# Fitting a Minibinder to the Strands of Ribosomal Protein bL21

How does a small protein cover a surface where greasy side chains lie beside long, positively charged ones? Leucine and valine favor burial, arginine needs water or a polar partner, and exposed backbone has hydrogen bonds of its own to satisfy. That was the problem posed by our target, large ribosomal subunit protein bL21 from Candidatus Bipolaricaulota.

The target sequence: MYAVVEIGGKQYRVEAEAEIVHELLPTVNVGDKVTFDRVLLVRNGAGVEVGRPYLTGVKVVGEVMESGRGPKVIIRRFAPKKGYRRKKGHRQPYMRTRILAIEKG

The starting minibinder, 91 residues long: GLEEKIYNFTAEAKGKTYNLTAIVTMEKGDLDPDKMTATLTVDGKDEDDPSVSMRQFFYEQDGETYVILLFFLEGEDEPIKEAEVNFNLPQ

The predicted pose of the binder on its target:
């Protein structure tokens, strides 16, 4: 059984006991339980349910294992203005969450 | 730049074989991640046969991009074909 959930404009394939790395959720701390309710797709042994765009009565429950910042990345502009002479490093905030269950209501 | 890959499948439904071609197009790099699209070409159906539609879901795992493809006959809730491909693998 797996689901596809939308978190912060990105999609994730999830199943129980798996972990995902997603964008920081500002109101959530390490050790917190989280609920993802923007479920696009559920696949189980009986069939496939596809949302329009989201399924009703389905949620994904996880536990936040880690919060941090990712590897440094280089940000470039397509047509930099005259005067931009150096690249700027940036590290993206992230969370790693363990999936506990896909719950159907 | 855009990268395009072609995936071919067959599906059997209601006594007929459908040849399904998904053309998946994706923008790479740091340009615009919202420019991921897929189109469907169907061969082996007559004009009177039900239409085939496709739903696609793009997700990233371990630095690689995956595409879930579901193919439906018109009016059916259950897909006639389900596939998942790693877009980063060579064809």
């Amino acid at each position: 059984m797996y689901a596809v959930v939308e978190i912060g404009g990105k999609q994730y394939r999830v199943e129980a006991e798996a972990e995902i790395v997603h964008e920081l959720l500002p109101t959530v701390n390490v050790g917190d339980k989280v609920t993802f309710d923007r479920v696009l797709l559920v696949r189980n042994g009986a069939g496939v349910e596809v949302g329009r765009p989201y399924l009703t009565g389905v949620k994904v429950v996880g536990e936040v294992m880690e919060s941090g910042r990712g590897p440094k990345v280089i940000i470039r502009r397509f047509a930099p203005k005259k005067g931009y002479r150096r690249k700027k490093g940036h590290r993206q905030p992230y969370m790693r969450t363990r999936i506990l269950a896909i719950e159907k209501g | 730049g855009l990268e395009e890959k072609i995936y071919n499948f067959t599906a059997e439904a209601k006594g007929k074989t459908y040849n399904l071609t998904a053309i998946v197009t994706m923008e790479k790099g740091d340009l615009d991640p919202d420019k991921m699209t897929a189109t469907l070409t169907v061969d082996g159906k007559d004009e009177d046969d039900p239409s085939v539609s496709m739903r696609q879901f793009f997700y990233e795992q371990d630095g690689e991009t995956y595409v879930i493809l579901l193919f439906f006959l018109e009016g059916e809730d259950e897909p006639i074909k389900e596939a998942e491909v790693n877009f980063n693998l060579p064809q």

Every structure and outcome here came from prediction, and no affinity was measured.

At the start, the binder's fourth strand laid R55 against target V50, F57 against target L40 and L41, and Y59 against target Y12 and R13. On its fifth strand, I68 met target Y2 and L41, and on its sixth, E82 and E84 formed salt bridges with target R43 and R13, respectively.

Each trial was compared with the best design up to that point, which we'll call the parent sequence. Residues belong to the binder unless marked as the target's.

## 1. K81F + E84T

What K81F + E84T produced was essentially unaltered predicted binding, and the parent sequence stayed. On the sixth strand, position 81 had no steady target contact either way, while threonine at 84 gave up the salt bridge and only grazed target R13. That bridge appeared dispensable.

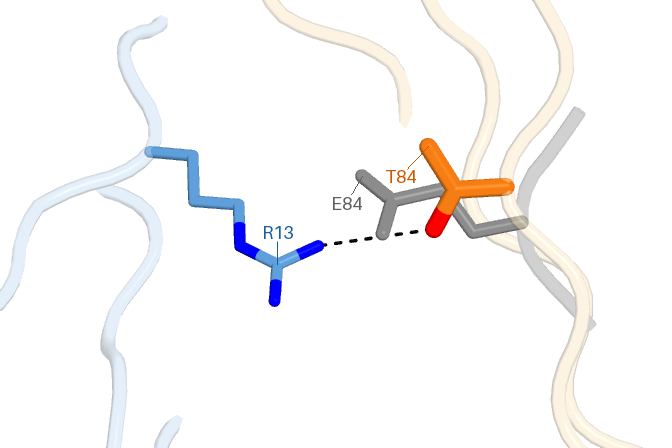
E84T beside target R13, with the old side chain gray, the new one orange and the target blue. Only one of the repeated predictions is pictured each time, with dashes for its possible hydrogen bonds; the description keeps to bonds found in a majority of the models.

## 2. F57Y + P79G

Compared with the parent sequence, the binder carrying F57Y + P79G showed a large loss of predicted affinity and could not be placed reliably. Tyrosine may have pushed a hydroxyl against the nonpolar target L40 and L41, while glycine removed the loop proline that had rested on target V48. Either could have been responsible.

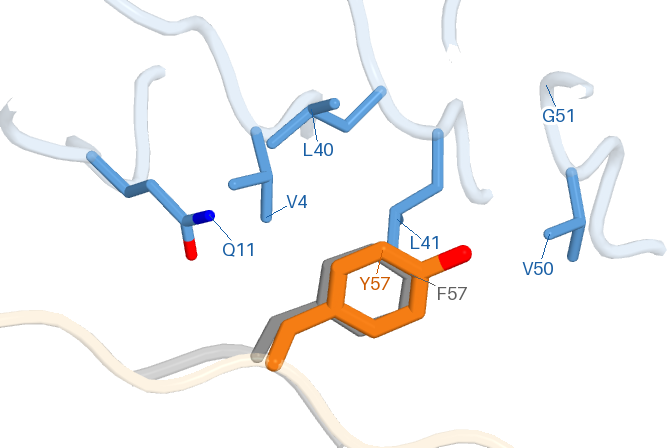
F57Y among target V4, L40, L41 and V50.

## 3. L70F

We come to L70F, where the computed outcome was negative for binding. Leucine on the fifth strand had only brushed target L41, V48 and V50. Phenylalanine pressed against target L41 and V48, but I68 lost its hold on target Y2 and L41, suggesting that the ring crowded its neighbor.

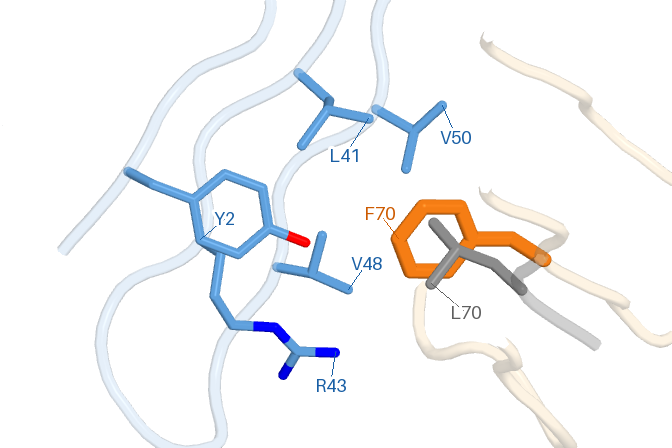
L70F with target Y2, L41, R43, V48 and V50.

## 4. G44S + L89K

G44S + L89K produced weaker predicted binding. Neither loop position touched the target steadily, before or after, so the contacts offered no explanation.

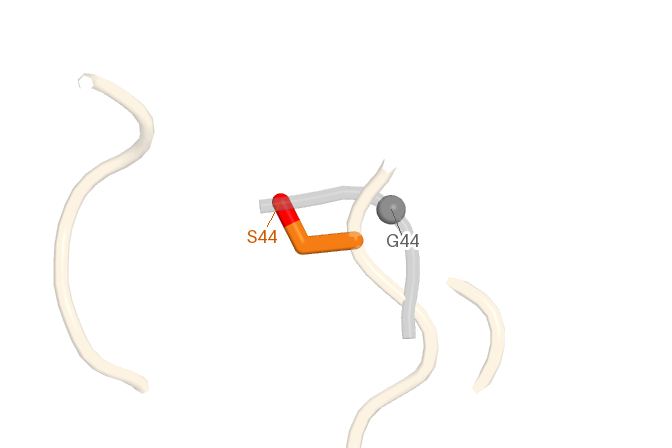
G44S, with no target residue near enough to draw.

## 5. R55V + F58D + Y59E

The binder carrying R55V + F58D + Y59E showed a steep drop in modelled affinity, with no dependable bound structure. In the parent sequence, R55 had hydrogen-bonded to the backbone of target G51, the F58 backbone had bonded to target Q11, and Y59 had covered target Y12 and R13. Shortening the arginine and exchanging aromatic rings for acids probably disrupted the fourth strand's fit, though no single replacement could be blamed.

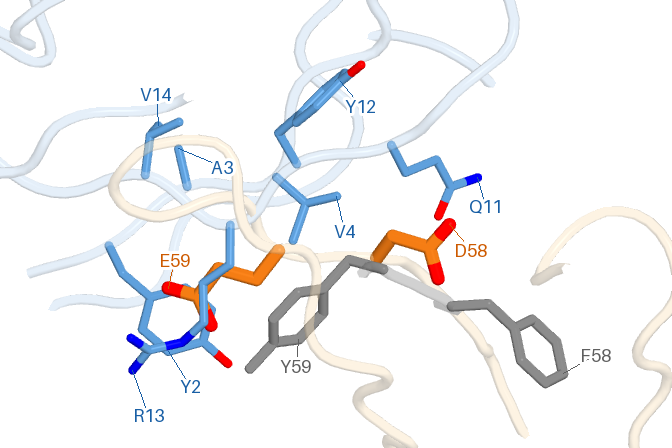
Y59E and F58D laid onto the parent's pose, near target Q11, Y12 and R13.

## 6. E82D

For E82D, the calculation came out negative for binding. Glutamate had lain along target R43 and paired with its charge, whereas aspartate, one methylene shorter, made no lasting contact. E84 switched from target R13 to target R43, D77 paired with target R52, and I68 left target L41. Since the charge was unchanged, side-chain length seemed to matter.

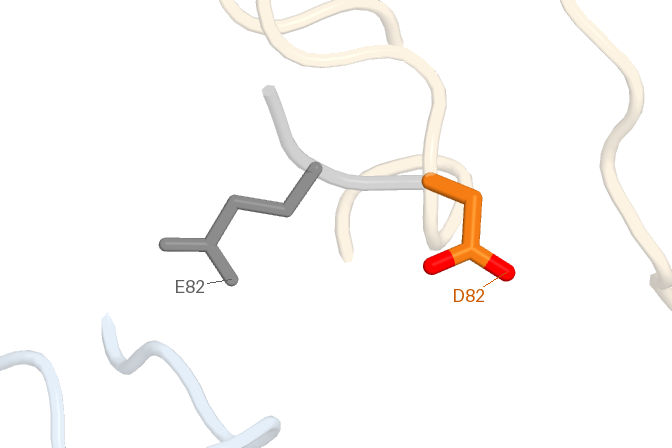
E82D with the old binder laid onto the new pose and no target residue near enough to draw.

## 7. F57H

What F57H produced was far weaker predicted binding, without a trustworthy placement. Histidine kept a flat ring, but a smaller and more polar one, presumably a poor substitute for phenylalanine against target L40 and L41.

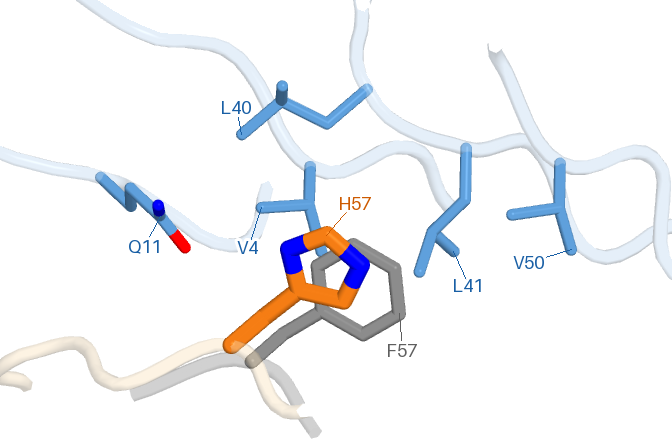
F57H with target V4, Q11, L40, L41 and V50.

## 8. F72Q

Relative to the parent sequence, still the starting design, F72Q showed a large loss of expected affinity and no clear binding mode. F72, on the fifth strand, had merely skimmed target V50, which hardly explained so large an effect. Perhaps the ring supported the binder's own fold.

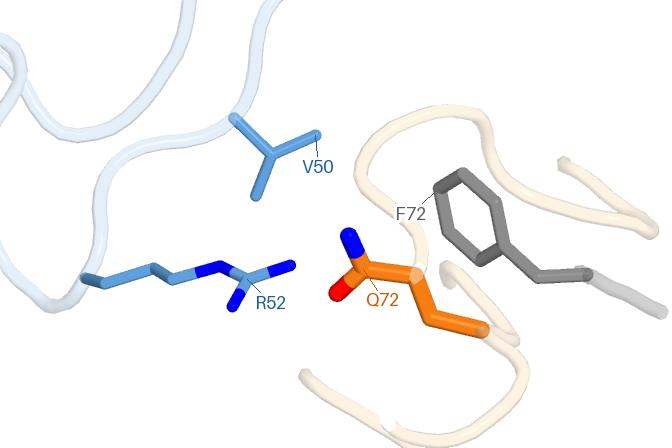
F72Q near target V50 and R52.

## 9. D34Q + E84R + L89K

With D34Q + E84R + L89K, the computed outcome was positive for binding, and this became the parent sequence. Loop positions 34 and 89 made no steady contact, and R84 put a like charge beside target R13 where a salt bridge had been, which would ordinarily repel. Meanwhile, I68 shifted from target L41 to target R13, and L70 settled onto target L41. That repacking may have helped, but the credit could not be assigned to any one replacement.

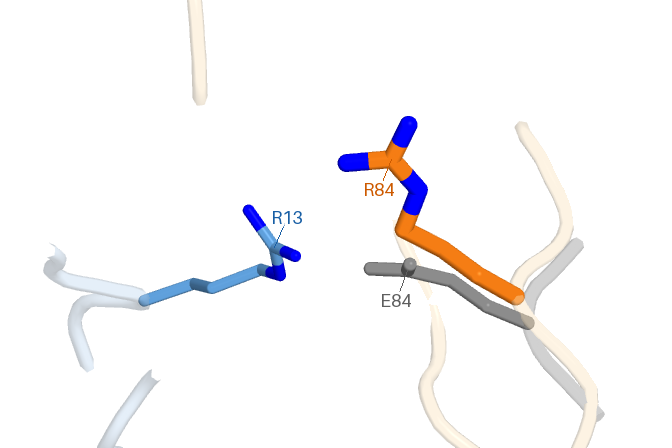
E84R beside target R13.

## 10. L31T + D77H + E82D

L31T + D77H + E82D gave much weaker modelled binding. In the loops, position 31 lost a faint touch on target K10, position 77 still grazed target V48, and Q34 gained contact with target G9. This time aspartate at 82 kept the salt bridge to target R43, but the hydrogen bond to target Y2 disappeared, as did E78's bridge to target R43. The shorter acid was a plausible contributor, given its earlier result alone.

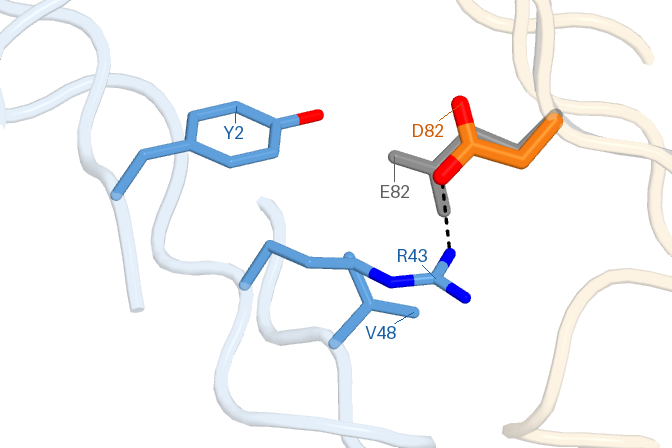
E82D with target Y2, R43 and V48.

## 11. V52I + E78Q

The binder carrying V52I + E78Q showed a gain in predicted affinity, and both replacements were carried forward. Position 52, on the fourth strand, stayed out of steady contact. In the loop, Q78 exchanged the salt bridge with target R43 for contact with target G47 and a hydrogen bond to the backbone of target V48, while E82 lost its bond to target Y2. An amide can donate a hydrogen bond where a carboxylate cannot, which may explain the gain, although E78Q was not tested alone.

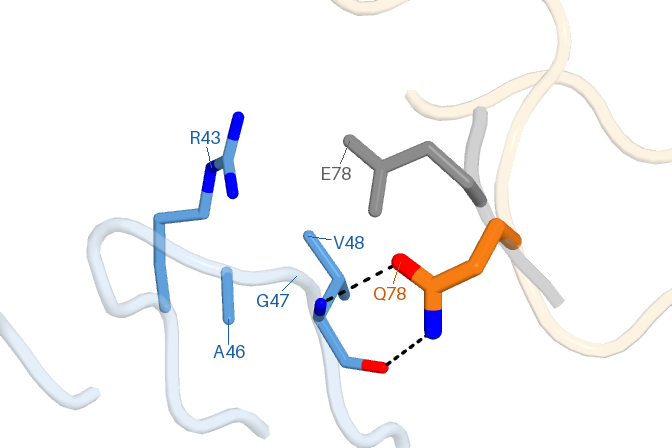
E78Q with target R43, A46, G47 and V48.

## 12. F57L + E82R

Computed against the new parent sequence, F57L + E82R was strongly negative for binding and left the complex uncertain. Leucine offered less surface to target V4, L40 and L41, and arginine put a positive charge where target R43 had found a negative partner. Both were plausible liabilities.

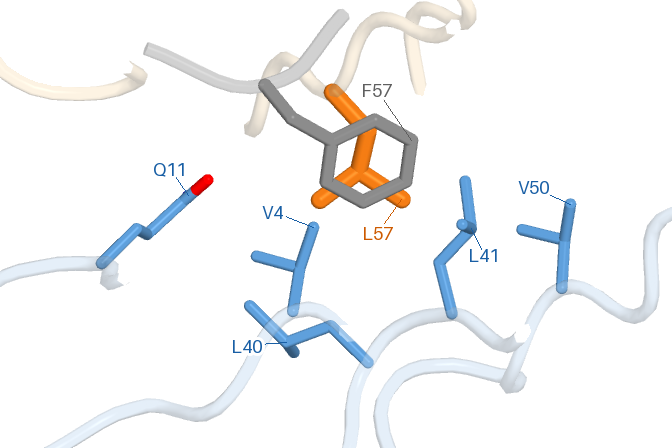
F57L among target V4, L40, L41 and V50.

## 13. F87L

What F87L produced was tighter predicted binding, so it joined the parent sequence. Neither side chain at this loop position steadily touched the target, but Q34 gained a hydrogen bond to the backbone of target G9. The benefit was presumably indirect.

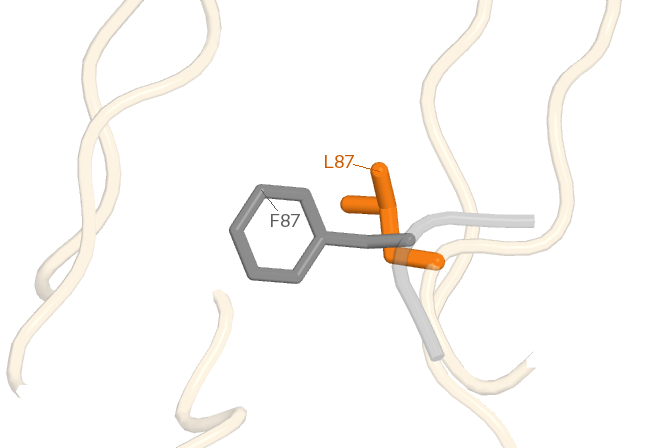
F87L, with no target residue within drawing range.

## 14. I68Y + D77M + E82M

With I68Y + D77M + E82M, the binder showed a severe loss of computed affinity and no reliable placement. I68 had nestled against target Y2, R13 and L41, where tyrosine may have been too bulky. D77 had only brushed target V48, but E82 had paired with target R43 and was again bonded to target Y2, roles that methionine is ill suited to fill. These effects could not be separated.

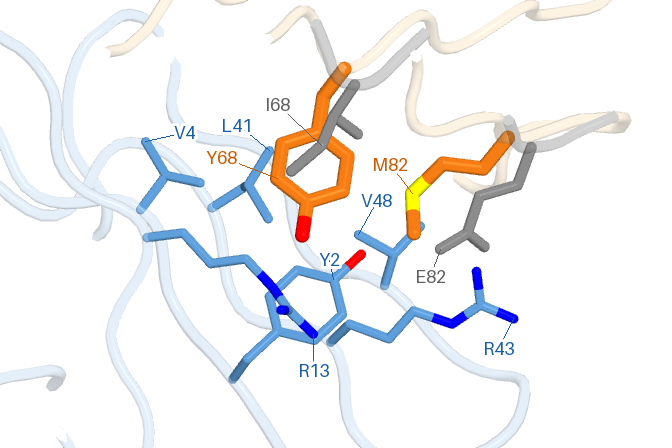
I68Y and E82M near target Y2, R13, L41 and R43.

## 15. Y66F + D77E

For Y66F + D77E, the predicted outcome was about flat for binding, and neither was kept. Position 66, on the fifth strand, made no steady contact with or without its hydroxyl, and either acid at 77 just skimmed target V48.

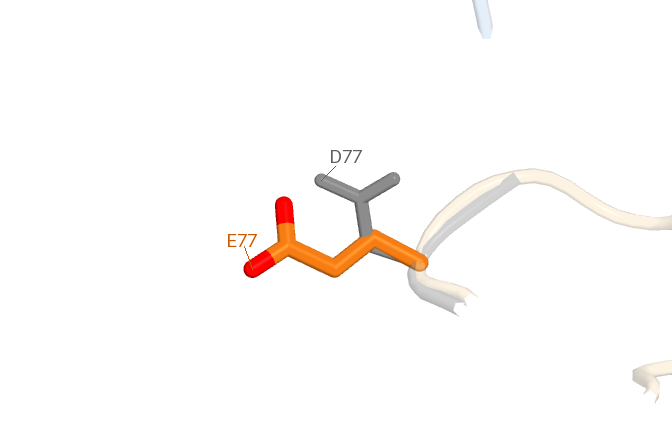
D77E, with no target residue close enough to show.

## 16. Y59F + Q78G

Y59F + Q78G produced far weaker predicted binding, with no convincing bound arrangement. The ring that had lain on target R13 lost its hydroxyl, and the loop lost the glutamine that had bonded to the backbone of target V48. Missing polar groups or a looser loop could have accounted for it.

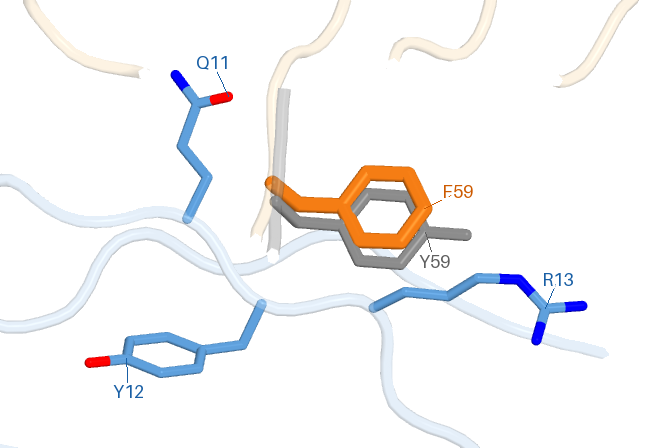
Y59F with target Q11, Y12 and R13.

## What the target asked of a binder

The best design came from trial 13 and carried D34Q + V52I + E78Q + E84R + F87L + L89K. Its predicted binding was far better than the start's, and its interface was modelled with confidence.

Its sequence: GLEEKIYNFTAEAKGKTYNLTAIVTMEKGDLDPQKMTATLTVDGKDEDDPSISMRQFFYEQDGETYVILLFFLEGEDQPIKEARVNLNKPQ

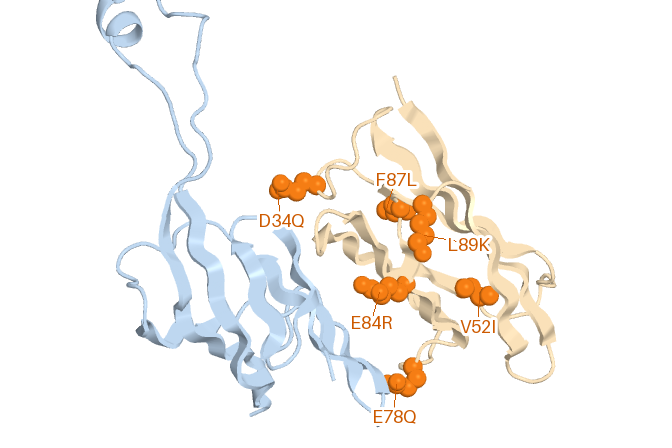
The final complex, with the target pale blue, the binder pale orange and side chains that differ from the start as orange spheres.

So what should we take away? The predictions favored a nonpolar center, with phenylalanine at 57 over target V4, L40 and L41, and isoleucine at 68 against target Y2, R13 and L41. Beside it, they favored glutamate at 82, long enough to reach both target R43 and Y2, while an acid at 84 was unnecessary. Around the rim, the best design used Q34, R55 and Q78 to hydrogen-bond to target backbone, and rested Y59 on target R13 and P79 on target V48, though none of these was varied alone.

The predictions disfavored histidine at 57, a shorter acid at 82, added bulk at 70 and a polar amide in place of F72, whose contact with the target had been so light. Overall, they favored keeping the hydrophobic center intact, with polar side chains around it that could reach the target's backbone.